Biochemist: The target is the bacterial UPF0102 protein EIL50_00425: MSWRGSPKHVAYRKGVWGERLAALFLQLKGYRILARRYRTPVGELDVIAQKGAMIVAVEVKKRATLREAQEILAMCSHQRMYRALSFYLTHHGRYATYDIRLDGVCLGAWFFPVHMRGLSR

The starting binder is a nanobody: QVQLQESGGGLVQAGGSLRLSCAASGSTSGILFMGWYRQAPGKQREFVAISYDETTNYAGSVKGRFTISRDNAKNTVYLQMNSLEPEDTAVYYCNVRMPGRNYWGQGTQVTVSA

Predicted structure:
Amino acid sequence: MSWRGSPKHVAYRKGVWGERLAALFLQLKGYRILARRYRTPVGELDVIAQKGAMIVAVEVKKRATLREAQEILAMCSHQRMYRALSFYLTHHGRYATYDIRLDGVCLGAWFFPVHMRGLSR
Amino acid sequence: QVQLQESGGGLVQAGGSLRLSCAASGSTSGILFMGWYRQAPGKQREFVAISYDETTNYAGSVKGRFTISRDNAKNTVYLQMNSLEPEDTAVYYCNVRMPGRNYWGQGTQVTVSA
Repeated sequence: MSWRGSPKHVAYRKGVWGERLAALFLQLKGYRILARRYRTPVGELDVIAQKGAMIVAVEVKKRATLREAQEILAMCSHQRMYRALSFYLTHHGRYATYDIRLDGVCLGAWFFPVHMRGLSR
Repeated sequence: QVQLQESGGGLVQAGGSLRLSCAASGSTSGILFMGWYRQAPGKQREFVAISYDETTNYAGSVKGRFTISRDNAKNTVYLQMNSLEPEDTAVYYCNVRMPGRNYWGQGTQVTVSA
């Protein structure tokens, strides 16, 4: 089923493609990508990245416009993201002393991502 | 800033129990994770247990023997340690995480004699 036009199939393909672009963009900004599409019993994280002594869970949103992507990102459950990040930390003890952060990467129709650092306070 | 006060360590015979407490004070409104780590002499600090909201996770070596609990009203986290083994001997550290900040207690010694 390579092409269907159905909302589910379109969203899945956009999500995977957008995550790869977001990961590349973060790498160019000096982040080390630790995981992509990290699955846990309490949810999935799009990207987990490191910069310095900081472990960052990154939610990626790609929509027709950057504004739409930002709006959807604002509705994401920070609680679920922290629960999944907690799971990651318990299984990767080398990061025991690192700080944590939730970020977003938003993509519109143009391929100029916006990195939103520090989604929750 | 956040200050952490640990208590409850000590010397216990193998098979015994201890309960550790860690109270957080200061600017505590942003606390996300509270947990416990430990460090044996000559070893790296290792994960023991963590609490976030309703979720708890444990190191495999302590699962089934240790229980973490949290009183959010008092900003206090507890570690109930049952069926202690000599291999559990370490300094136990309270850990509190906030976005962009990571706080550690001074540590409390737990010694389990054979």

How does it sit?

Structural biologist: Its CDR1 and CDR2 loops cover the target helix from Q79 to T90, while CDR3 and the framework meet target A96 to I100. Numbering is sequential along each chain, not an antibody scheme. All structures and binding effects here are computed, not measured.

Biochemist: Binder L32 rests on target Y82, and binder R101 grazes target D99. Is L32W/R101Y a gain, a loss or neutral?

Structural biologist: A large predicted loss. No reliable pose emerges, so contacts cannot tell us which substitution is responsible.

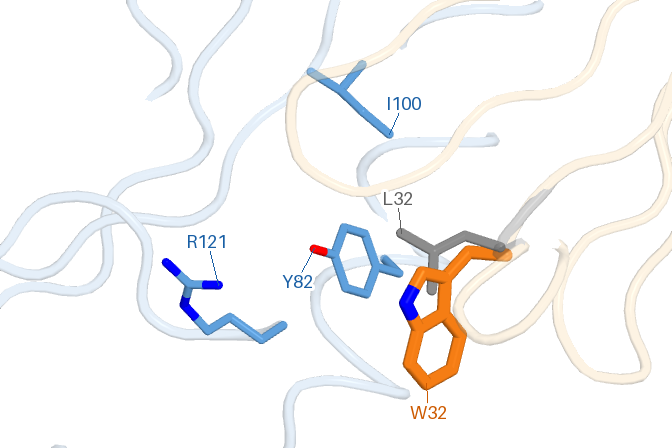
L32W overlaid on the earlier pose near target Y82, I100 and R121, with the old side chain gray, the new orange and target residues blue. These views use one predicted model apiece and draw its polar contacts as dashes; the text follows the consensus of the predictions, so the two can differ.

Biochemist: Binder F33 touches target Y82, S86 and I100. If built, would F33Y beat the starting design?

Structural biologist: Probably not; it would fall far short. The complex has no dependable pose, perhaps because the added hydroxyl is hard to bury.

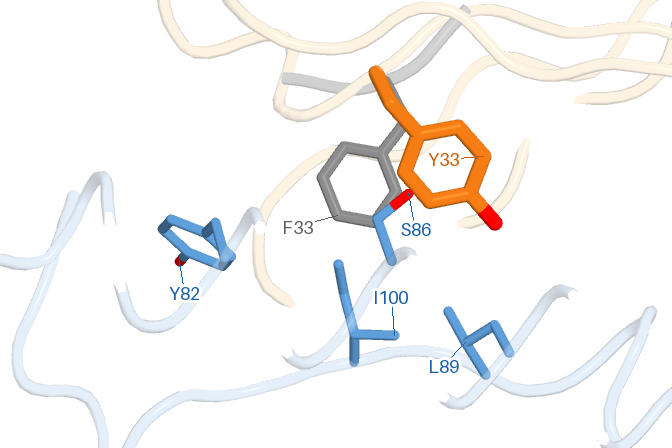
F33Y overlaid on the earlier pose, with target Y82, S86, L89 and I100.

Biochemist: Binder R97 hydrogen-bonds to the target backbone at A96 and Y98. Does R97K bind more tightly?

Structural biologist: Yes, in the prediction, and it becomes the running best. Lysine keeps those bonds and packs against target L89 and I100, though binder N102 loses its backbone bond to target D99. The slimmer side chain may fit better.

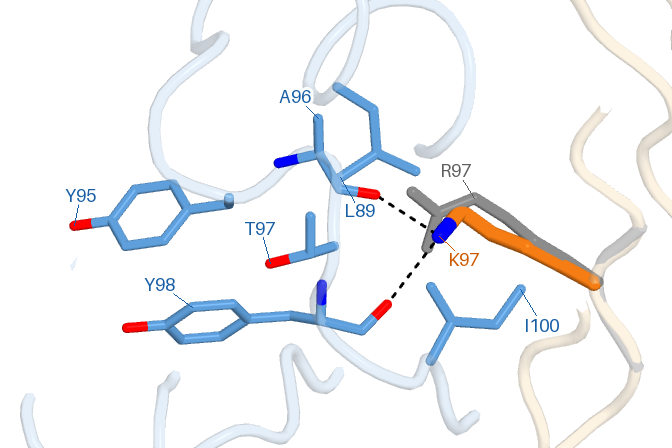
R97K among target L89, A96, Y98 and I100.

Biochemist: Binder N102 hydrogen-bonds to target D99 and the backbone of T97 and Y98. How would you label N102L?

Structural biologist: A large computed loss, with no convincing pose. Leucine's side chain cannot hydrogen-bond, which probably matters here.

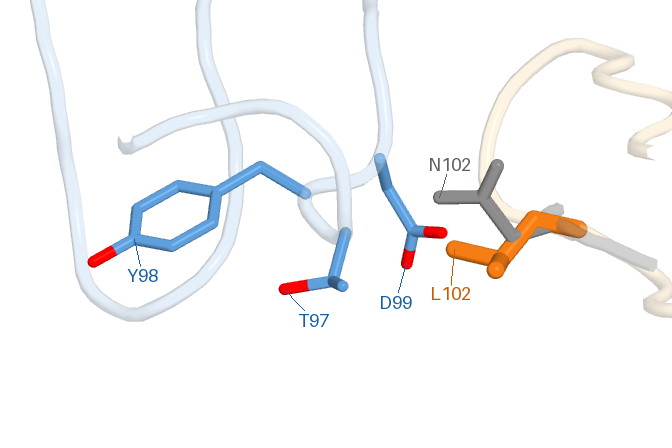
N102L beside target T97, Y98 and D99.

Biochemist: Binder F33 now touches target Y82, S86, L89 and I100. Binder Y52 meets target Q79, Y82 and R83, and binder T55 also meets R83. Would F33L/Y52F/T55Y beat the running best?

Structural biologist: Most likely, yes, so all three carry forward. The pose shifts, putting L33 on target S86 and L89, F52 on R83, S86 and F87, and Y55 on F87. Binder G100 loses its backbone bond to target I100, while binder N57 gains a bond to the backbone of target T90. Aromatic packing around F87 may help, but no substitution is isolated.

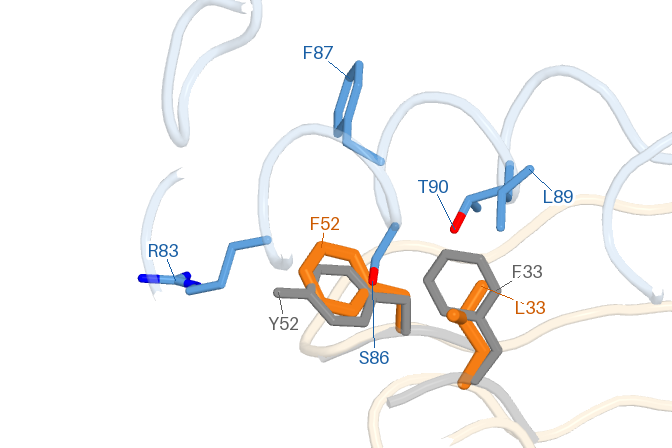
Y52F and F33L near target R83, S86, F87 and L89, with the old binder overlaid on the new pose.

Biochemist: F52L/Y55F/K97R alters both rings on target F87 and the lysine against L89 and I100. Is binding tighter?

Structural biologist: No, it is predicted to be weaker. In a shifted pose, L52 meets target Y82 and R83, and F55 meets V42 and R83. R97 keeps the backbone bonds without the packing. Leaving F87 may be part of the cost.

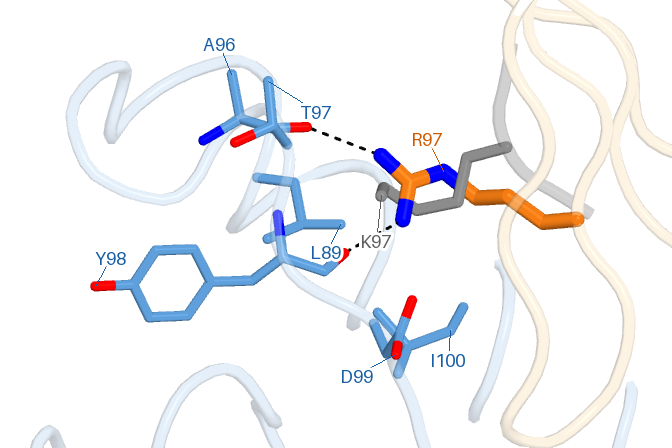
K97R with target L89, A96, Y98 and I100.

Biochemist: Binder F52 lies against target R83, S86 and F87. Is F52G a gain, a loss or neutral?

Structural biologist: A large predicted loss. Glycine holds no stable contact, the pose moves, and binder D53 loses its salt bridge to target R83. The ring seems to anchor CDR2.

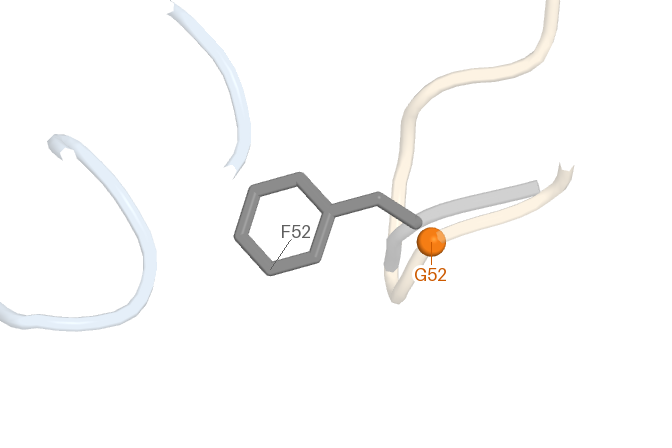
F52G, with the old binder overlaid on the new pose and no target residue near enough to draw.

Biochemist: Binder Y55 touches target F87, while binder K97 touches target L89 and I100 and bonds to A96 and Y98. Would Y55D/K97T come out ahead?

Structural biologist: Probably not; it would fall short. D55 meets target T90 and hydrogen-bonds to H91, while T97 keeps A96 and I100. The new contacts apparently fail to repay those lost.

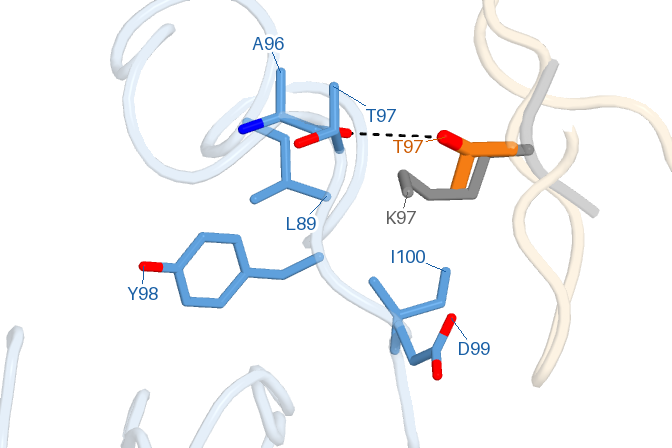
K97T near target L89, A96, Y98 and I100.

Biochemist: Y55R/N57D replaces that same tyrosine and the asparagine bonded to the backbone of target T90. Does it bind more tightly?

Structural biologist: No, modelled binding is far weaker. R55 still touches target F87 and D57 touches T90, but the hydrogen bond disappears, as does binder K97's packing on target L89. Aspartate's inability to donate that bond may contribute.

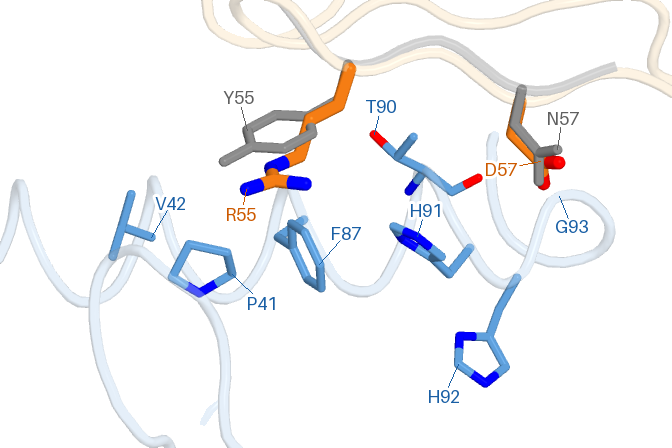
Y55R/N57D near target F87, T90 and H91.

Biochemist: Binder M98 only brushes target I100, and binder N102 bonds to the backbone of target T97. What label does M98L/N102H get?

Structural biologist: A predicted gain, making it the running best. L98 packs against target Y82, and H102 packs and hydrogen-bonds with D99. The backbones of binder L32 and L33 also gain bonds to target Y82. Either substitution, or both, could be helping.

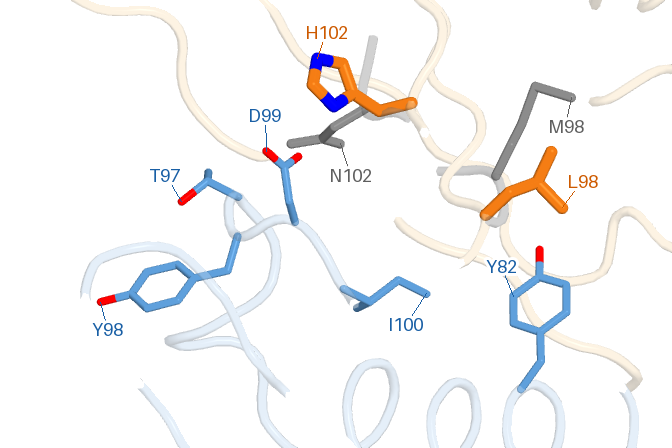
M98L/N102H with target Y82, T97, D99 and I100.

Biochemist: Binder T28 has no lasting target contact. Would T28I beat the running best?

Structural biologist: Probably not; they'd be about even. Isoleucine finds no partner either, and T28 stays.

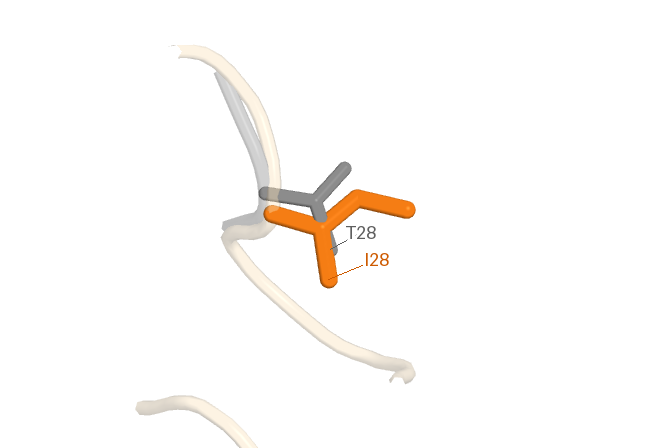
T28I, with no target residue near enough to draw.

Biochemist: Binder K97 now touches target L89 and I100 and bonds with Y82 and Y98. Does K97R alone tighten binding?

Structural biologist: No, it is expected to weaken it. Arginine keeps the packing and bonds to the target backbone at A96 and Y98, but the bonds from binder positions 32, 33 and 97 to target Y82 vanish. Its bulkier tip may unsettle the neighboring loops.

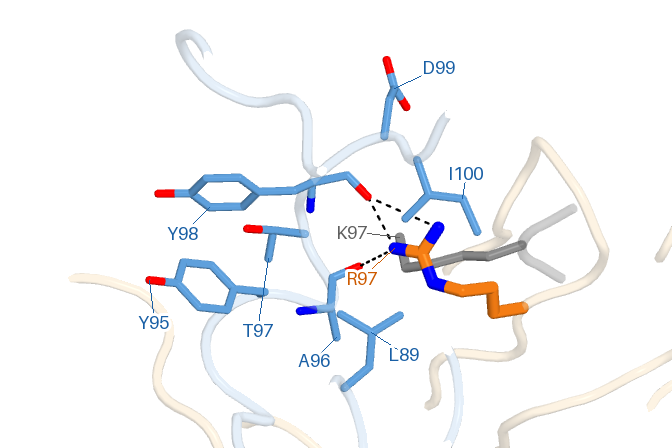
K97R among target L89, A96, Y98 and I100.

Biochemist: K97N/G100A changes that lysine and binder G100, whose backbone again pairs with target I100. Gain, loss or neutral?

Structural biologist: A large computed loss. N97 merely skims target A96 and I100, and A100 skims Y82 and I100. Asparagine may be too short, or alanine may restrict a backbone shape that glycine allows.

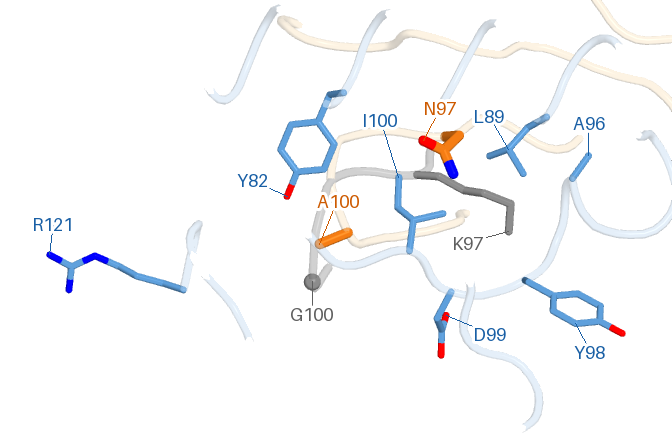
K97N/G100A near target Y82, L89, A96 and I100.

Biochemist: Binder P99 sits against target Y82 and L102. If built, would P99Q do better?

Structural biologist: Probably not; it would trail badly. Glutamine keeps only Y82, and CDR1 loses its backbone bonds to that residue. Proline's rigid ring plausibly shapes the loop as well as packing.

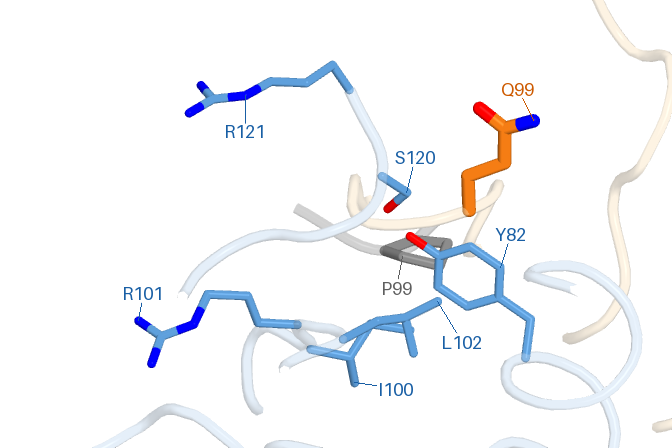
P99Q near target Y82, I100 and L102.

Biochemist: Binder L32 touches target Y82 and R83, binder D53 forms a salt bridge with R83, and binder L98 touches Y82. Does L32R/D53Y/L98F bind more tightly?

Structural biologist: No, predicted binding is much weaker. F98 still packs against target Y82, but R32 hardly reaches it, and Y53 only grazes R83. Removing a negative charge and adding a positive one near that arginine is a likely problem.

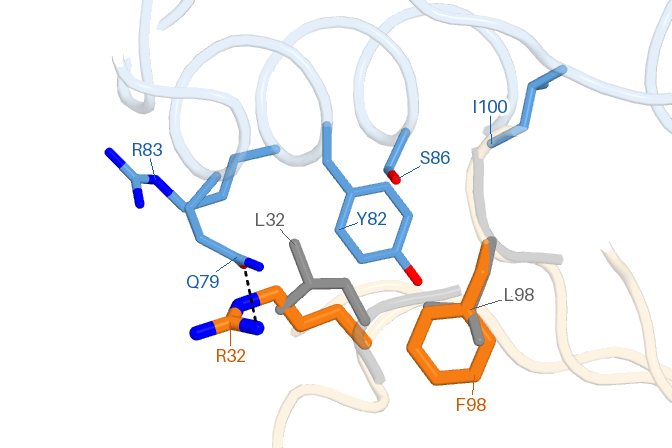
L32R and L98F near target Y82, R83 and I100.

Biochemist: Binder F52 now contacts target V42, R83, S86 and F87. Would F52L/K97R/P99E, which also replaces the lysine on target L89 and I100 and the proline on Y82 and L102, beat the running best?

Structural biologist: Probably not; it would fall far short. The pose shifts, L52 keeps only target F87, E99 only Y82, and R97 just bonds to the backbone of A96 and Y98. Thinner packing at all three positions may explain it.

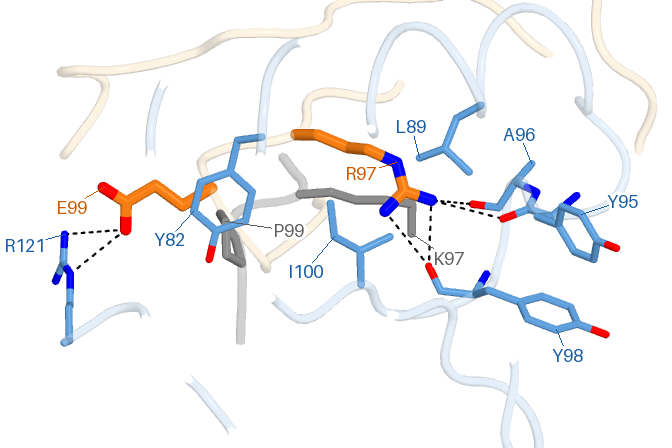
K97R and P99E near target Y82, L89, A96 and Y98.

Biochemist: Which design is best overall?

Structural biologist: The one carrying F33L/Y52F/T55Y/R97K/M98L/N102H. It has a confidently modelled interface and is predicted to bind far better than the start: QVQLQESGGGLVQAGGSLRLSCAASGSTSGILLMGWYRQAPGKQREFVAISFDEYTNYAGSVKGRFTISRDNAKNTVYLQMNSLEPEDTAVYYCNVKLPGRHYWGQGTQVTVSA

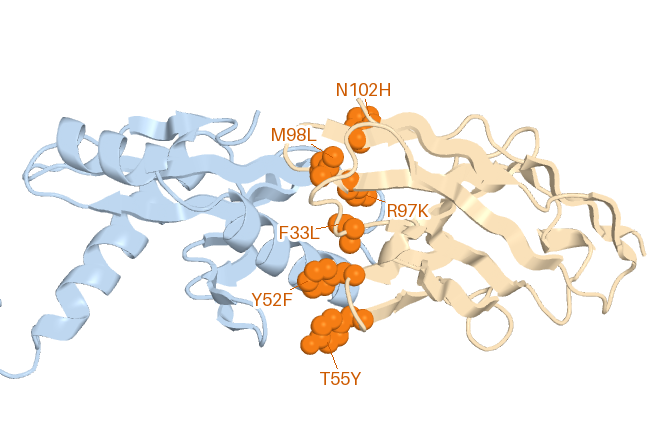
The final complex, with the target pale blue, the binder pale orange and side chains that differ from the start as orange spheres.

Biochemist: So what does this target want from a binder?

Structural biologist: Along the target helix, the predictions favor binder leucines at 32 and 33, aromatic F52 and Y55 around target F87, acidic D53 opposite target R83, and a hydrogen-bond donor at 57 for target T90. In CDR3 they favor lysine at 97, then L98, P99 and G100 against target Y82, L102 and I100, and a hydrogen-bonding side chain such as histidine at 102 for target D99. Several of these preferences rest only on combined substitutions.

The single substitutions argue against tyrosine at binder position 33, glycine at 52, arginine at 97, glutamine at 99 and leucine at 102. Once CDR1's backbone bonds to target Y82 have formed, every variant that loses them is predicted to bind more weakly.